Interviewer: This site on the endoribonuclease YbeY from Chromohalobacter salexigens sets charged strands beside a greasy, proline-rich loop, and a minibinder has to suit both.

The target: MTPDIDRQVALETATELLPTQADLEAWVGAVLARHPDTDRHELSVRFVTADESQALNRDYRGKDKPTNVLSFPFEAPPGLPLALLGDLAICHAVVVDEAAEQGKPLAHHYAHMVIHGTLHLLGYDHIDDREAEEMEALERELLAHFAIGDPYAE

The starting binder: MTAEELIRENPGYARKLRRIVRAVVAFTRGRGASEAEAEAEAERMLRERPIFQGYGLPASELPALVRLLR

A model of the two together, with the target as the first chain:
């Protein structure tokens, strides 16, 4: 299923380093291809400053610092005729810093963040070890489709 | 930022928000709710997905946004 992505850029500089619309469609599309039972294929992906990430993280997660990705699922009641998954807020500065610290290409780290966030919008979680292993295994498979290495490798 | 400014300056995003608001209002009204109750439900659902607040829209503008989009 082809995702309907509202790509929002809330940055004034360095925007050429961001995932393109085509990148987002490919990565989210791969996630949706593994979930053929869902009709939910619409989302917003907003690339935010550290200040905006910090405000969202503080207000909705109680953590007064920027973070790499925040996922806001749309929790619709049964029968509501909307195909909305929800929204991702991705902090460019944090993603860049993490990619550098981990010695990986920025594009690879962005692919992981988008795939990870999209799985959260679909209801995946990693609260316990079994759920974490299931989610991480799927992430590895999806990233391998794009020739991207295991983000959880030791 | 006001609800009117958000809609004027972000027409693509406003179209998506309108679809959400109208779907929620129609669904809620179809279950027997009043217009005011249906608008309140649309406000609640928008508050649960806060990415629109990144445009600088304060939560106090959500009632106006729902009224403009319904």
């Amino acid at each position: 299923m082809t995702p309907d992505i509202d790509r929002q850029v809330a940055l004034e500089t360095a925007t050429e380093l961001l995932p393109t619309q085509a990148d987002l469609e490919a990565w989210v599309g791969a996630v949706l291809a593994r979930h053929p039972d869902t009709d939910r294929h619409e989302l917003s992906v907003r690339f935010v400053t550290a200040d905006e990430s910090q405000a969202l993280n503080r207000d909705y997660r109680g953590k007064d610092k920027p973070t790499n990705v925040l996922s806001f699922p749309f929790e619709a009641p049964p029968g509501l005729p909307l195909a909305l998954l929800g929204d991702l807020a991705i902090c460019h500065a944090v993603v860049v810093d993490e990619a550098a610290e981990q010695g990986k290409p920025l594009a690879h780290h962005y692919a992981h963040m988008v795939i990870h966030g999209t799985l959260h919008l679909l209801g995946y979680d990693h609260i316990d070890d079994r759920e974490a292993e299931e989610m991480e295994a799927l992430e590895r498979e999806l990233l391998a489709h794009f020739a991207i290495g295991d983000p959880y490798a030791e | 930022m006001t609800a009117e400014e958000l809609i004027r300056e972000n027409p693509g995003y406003a179209r998506k928000l309108r679809r959400i608001v109208r779907a929620v209002v129609a669904f809620t009204r179809g279950r027997g709710a009043s217009e005011a109750e249906a608008e309140a439900e649309a406000e609640r659902m928008l508050r649960e997905r806060p990415i629109f607040q990144g445009y600088g829209l304060p939560a106090s503008e959500l009632p106006a946004l729902v009224r403009l989009l319904r």

How do they meet?

Designer: All structures and outcomes here are computed predictions, not measurements. The binder's second helix runs along the target's acidic Asp4, Asp6 and Glu42 and its loop leucines. The fourth helix faces target Arg46, Tyr60 and Phe72.

Interviewer: The first round is P50M, in that fourth helix.

Designer: It ranks worse, so the start remains the working design. Proline rests against target Leu56, Tyr60 and Phe72. Methionine loses Tyr60, and binder Tyr55 loses its hydrogen bond to target Gln8. The compact ring may seat this helix better.

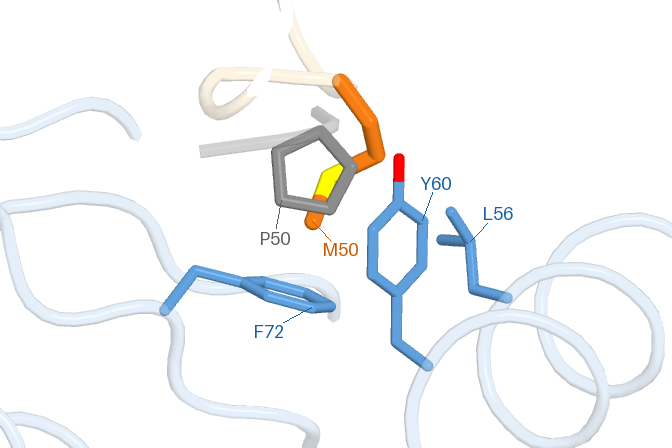
P50M beside target Leu56, Tyr60 and Phe72, with the old side chain gray, the new orange and target residues blue. Here and below, any dashes link polar atoms that lie close in one sampled model; only those that persist from model to model count as bonds in the text.

Interviewer: What about R31Y/R47L/Y55F, across helices two, three and four?

Designer: Predicted affinity rises sharply, and all three are kept. The arginines only grazed the target, and their replacements make no lasting contact. Phe55 gives up the hydrogen bond but lies against target Gln8 and Arg46, while binder Tyr13 and Lys16 gain hydrogen bonds to target Asp6 and Asp4. No single swap can take the credit.

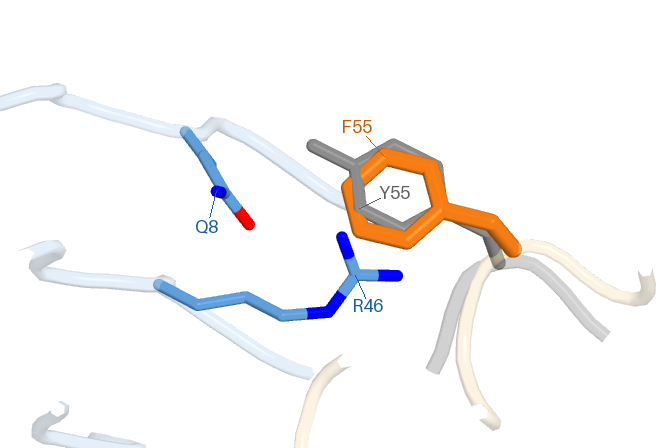
Y55F with target Gln8 and Arg46.

Interviewer: And F55M on top of that?

Designer: It is inferior by the score. Methionine hardly reaches target Gln8 and Arg46, suggesting that a flat ring covers them better than a flexible chain.

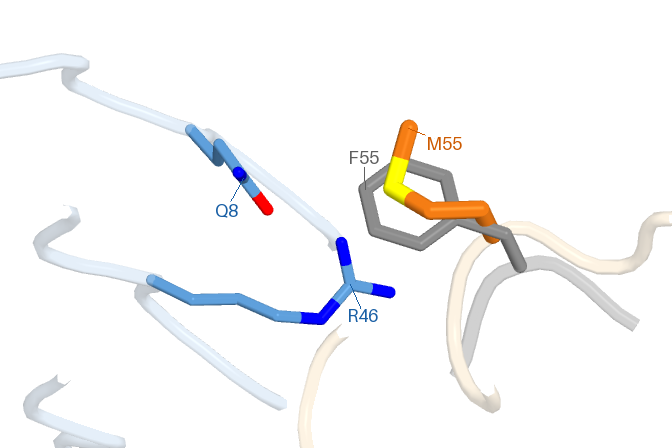
F55M with target Gln8 and Arg46.

Interviewer: What does G12A do in helix two?

Designer: It is predicted to impair binding severely. Glycine only brushes target Asp6, but with alanine, binder Tyr13 and Lys16 lose their new hydrogen bonds. Even a methyl group probably obstructs close approach to the strand.

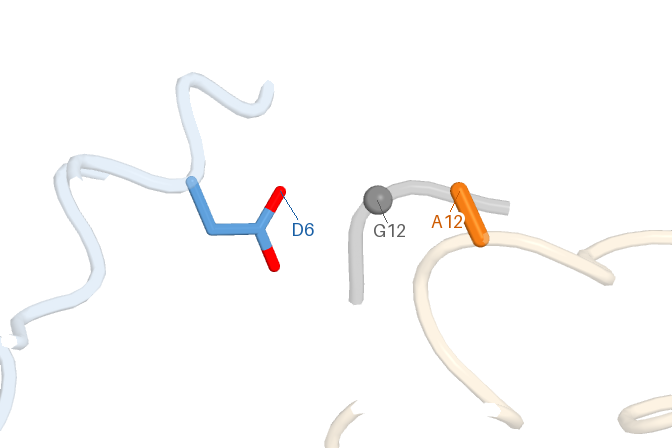
G12A near target Asp6.

Interviewer: And K16L, a turn along?

Designer: It ranks better and joins the working design. Lysine had a salt bridge and a hydrogen bond to target Asp4, plus nearby packing. Leucine trades these for contact with target Leu84, perhaps sparing the cost of pulling water off a charge.

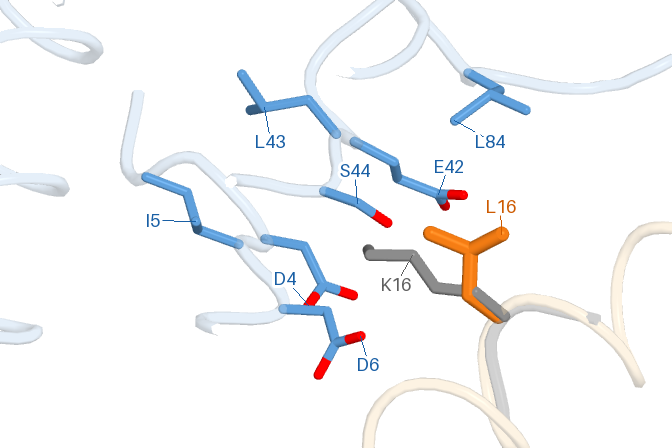
K16L with target Asp4, Asp6, Leu43 and Leu84.

Interviewer: How does F27L fare, further down that helix?

Designer: It ranks about the same, so phenylalanine stays. Both cover target Gly79 and Leu80, which apparently do not require an aromatic partner.

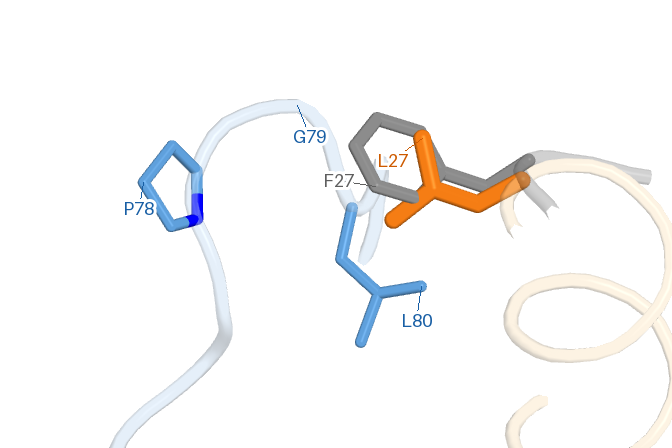
F27L beside target Gly79 and Leu80.

Interviewer: What about L16Q/I51S/F55E, in helices two and four?

Designer: Predicted affinity falls steeply. Gln16 hydrogen-bonds to the target backbone, Ser51 bonds to target Asp87, and Glu55 forms a salt bridge with target Arg46. Packing against target Leu84, Arg46 and Gln8 is lost, and the polar links seemingly cannot repay it, though the individual effects are unresolved.

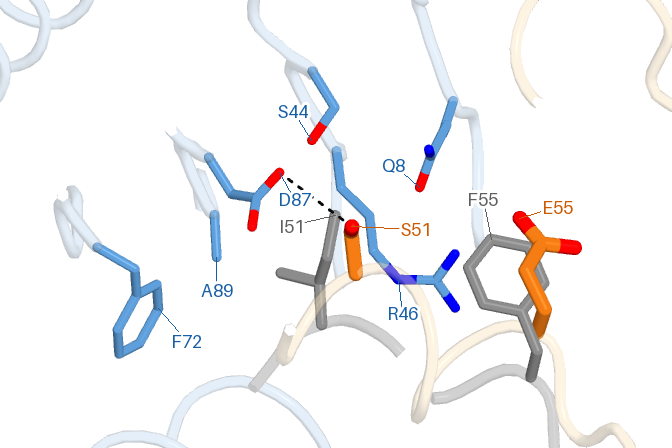
I51S/F55E with target Gln8, Arg46 and Asp87.

Interviewer: And R49E, in the loop before helix four?

Designer: That swap is predicted to impair binding. Glutamate still touches target Phe74, but loses arginine's hydrogen bond to the backbone of target Pro73. It also brings a negative charge near target Asp87, which likely repels it.

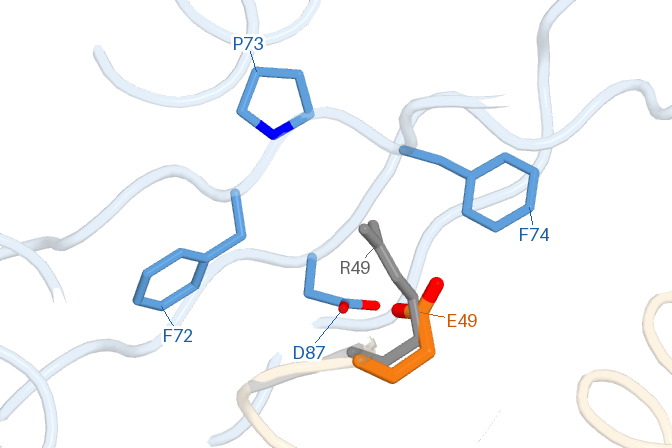
R49E with target Pro73, Phe74 and Asp87.

Interviewer: What happens with Y13K/F27D/Q53D, in helices two and four?

Designer: It ranks far worse. Previously Tyr13 met target Asp6 and Gln8, Phe27 covered the target loop, and Gln53 skimmed target Tyr60. The variant cannot be placed reliably, so there are no new contacts to explain the drop.

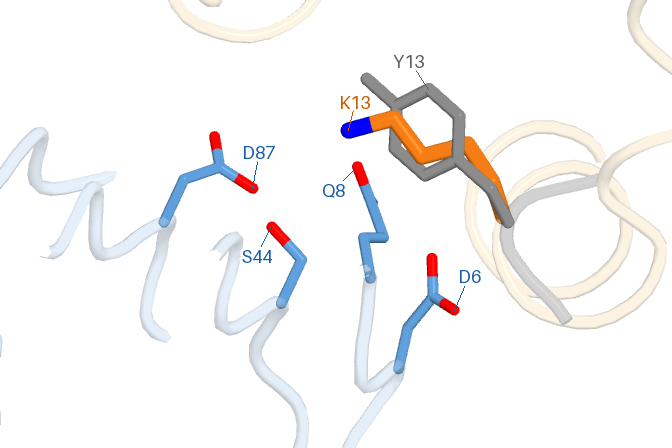
Y13K with target Asp6 and Gln8.

Interviewer: And F27W alone?

Designer: Predicted affinity is essentially unchanged, and the swap is not kept. Tryptophan holds target Leu80 and exchanges Gly79 for Pro77, with no evident benefit from its bulk.

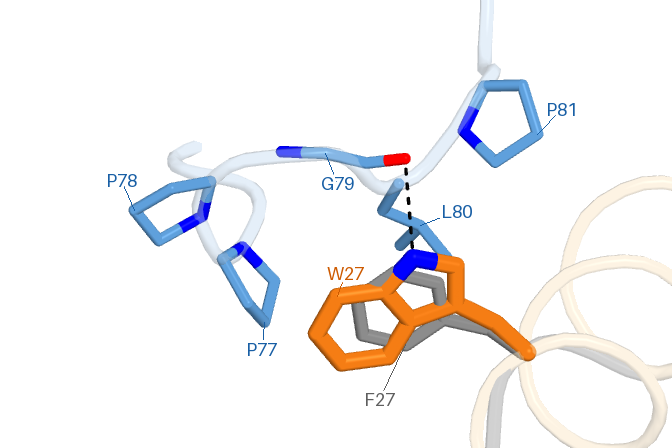
F27W beside target Pro77, Gly79 and Leu80.

Interviewer: What about R15Y, in helix two?

Designer: It is inferior by the score. Arginine forms a salt bridge with target Asp4, whereas tyrosine finds no stable partner, and binder Arg19 stops packing against target Glu42. Positive charge seems useful here.

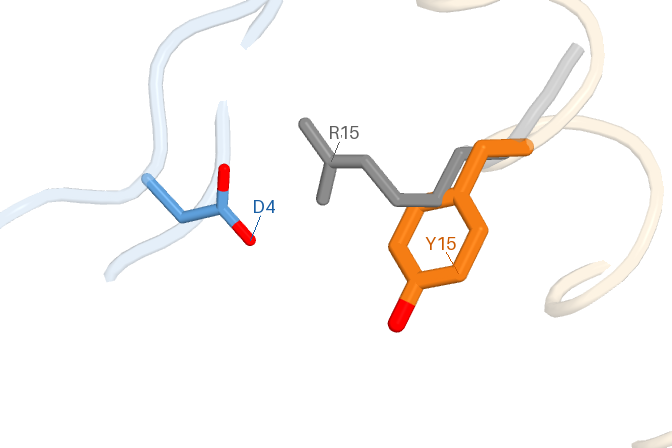
R15Y near target Asp4.

Interviewer: How does G12K/P50I/Q53F do?

Designer: It is predicted to impair binding greatly. Ile50 contacts target Leu56, Phe72 and Asp87, and Phe53 settles on target Tyr60. But Lys12 scarcely meets target Asp6, binder Tyr13 loses its backbone hydrogen bond, and binder Arg19 loses its salt bridge to target Asp4. The echo of G12A suggests crowding at position 12, although this round cannot isolate it.

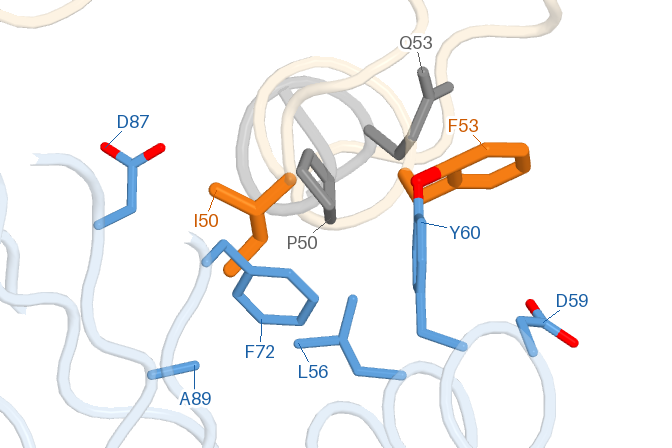
P50I/Q53F with target Leu56, Tyr60, Phe72 and Asp87.

Interviewer: And Y13W, in helix two?

Designer: It is level by the score, so tyrosine stays. Packing on target Gln8 goes, while the backbone hydrogen bond to target Asp6 survives.

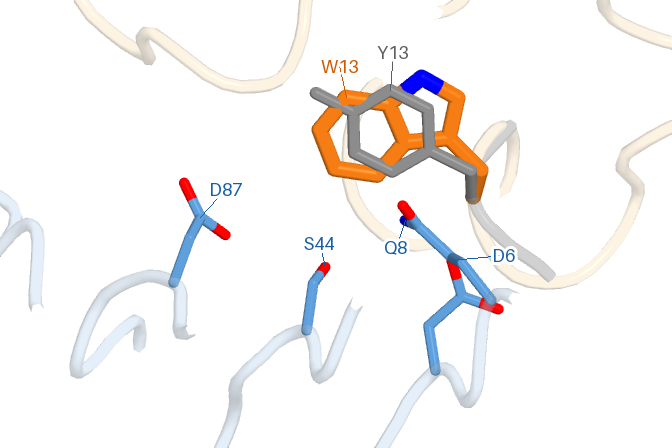
Y13W with target Asp6 and Gln8.

Interviewer: What does G54L do in helix four?

Designer: It is predicted to improve binding and is carried forward. Glycine's backbone hydrogen bond to target Arg46 gives way to leucine lying against Glu52 and Leu56 on a target helix. Binder Ile51 also reaches target Ala89. The added packing plausibly outweighs the losses, which include binder Phe55's contacts with target Gln8 and Arg46.

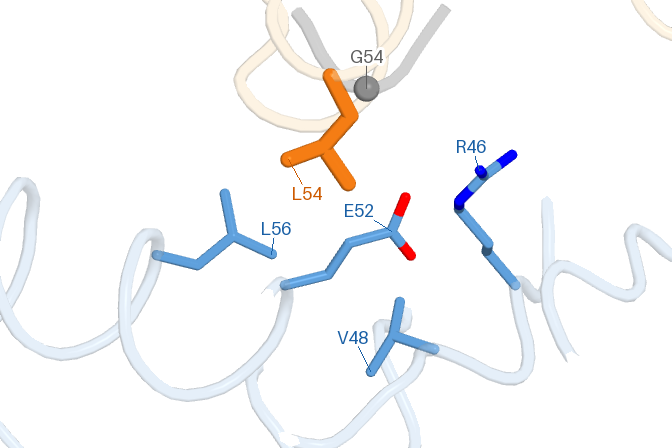
G54L with target Arg46, Glu52 and Leu56.

Interviewer: And Y13F/I20M/A23K, all in helix two?

Designer: It ranks about equal, leaving the working design unchanged. Phe13 retains the backbone bond, Met20 exchanges target Leu84 for Phe74, and Lys23 adds a hydrogen bond to the backbone of target Pro81. Binder Val24 loses target Leu80, so gains and losses may cancel.

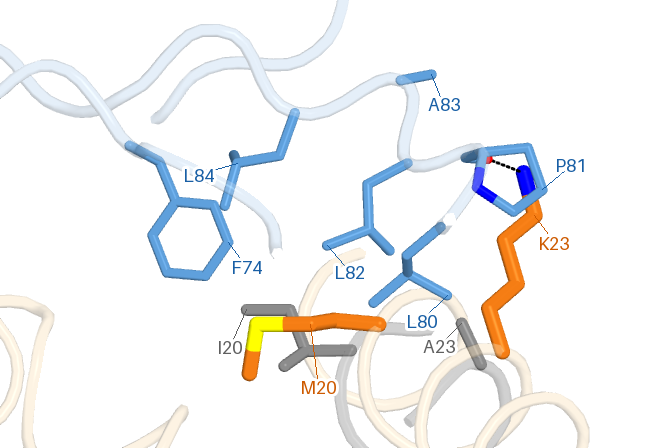
I20M/A23K with target Phe74, Pro81, Leu82 and Leu84.

Interviewer: What about F27H?

Designer: Predicted affinity holds steady, and phenylalanine remains. Histidine loses target Pro77 but still covers Gly79 and Leu80, which appears sufficient.

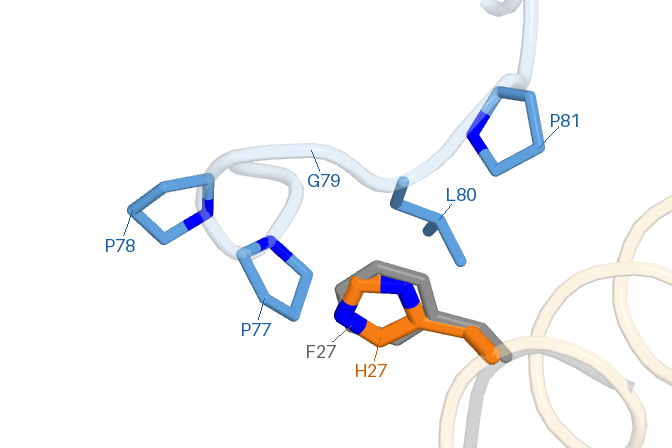
F27H beside target Pro77, Gly79 and Leu80.

Interviewer: And Y13S?

Designer: It is comparable by the score and is not adopted. Serine keeps the backbone bond and replaces ring packing with hydrogen bonds to target Asp6 and Gln8, while binder Arg49 loses its hold on target Phe72, Pro73 and Phe74. At position 13, the backbone may matter more than the ring.

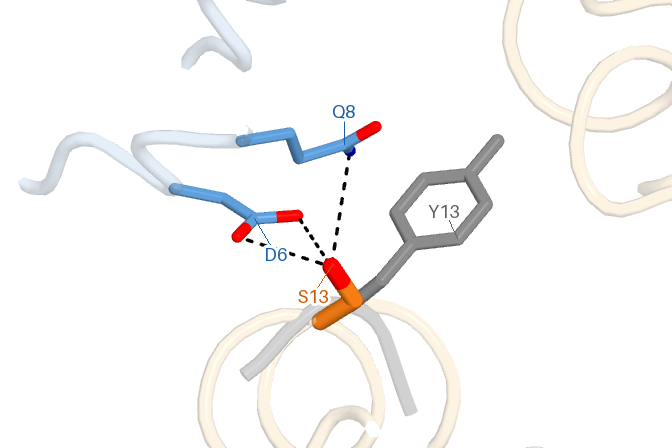
Y13S with target Asp6 and Gln8.

Interviewer: Which design comes out best overall?

Designer: The one carrying K16L/R31Y/R47L/G54L/Y55F. It ranks far better than the start, with a confidently predicted interface.

Its sequence: MTAEELIRENPGYARLLRRIVRAVVAFTRGYGASEAEAEAEAERMLLERPIFQLFGLPASELPALVRLLR

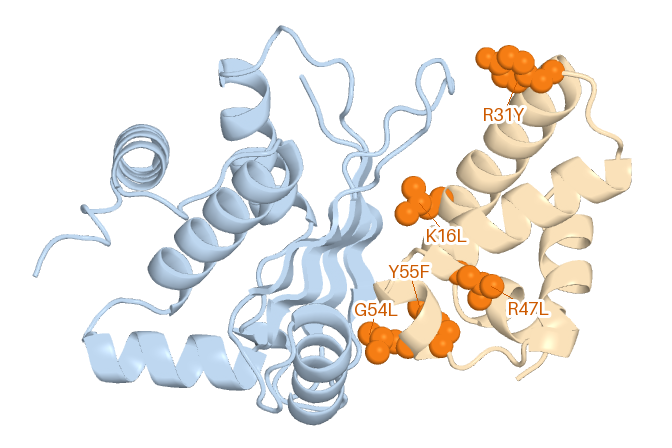
The final complex, with the target pale blue, the binder pale orange and side chains that differ from the start as orange spheres.

Interviewer: So what does this target want from a binder?

Designer: The predictions favor nonpolar packing bordered by positive charge. In helix two, binder Leu16, Ile20, Ala23, Val24 and Phe27 cover the target's loop leucines, with position 27 also accepting leucine, tryptophan or histidine. In helix four, Pro50 suits target Tyr60 and Phe72, Ile51 lies across the strands, and Leu54 reaches the target helix. Phenylalanine outranks methionine at 55, at least before Leu54 arrives. Arginines at binder positions 15, 19 and 49 complement target Asp4, Glu42 and Asp87.

They also favor glycine at binder position 12 and a backbone hydrogen bond from position 13, where several side chains serve. They disfavor adding bulk at 12, replacing Pro50 with methionine, removing the charge at 15, placing an acid at 49, and making 16, 51 and 55 polar together.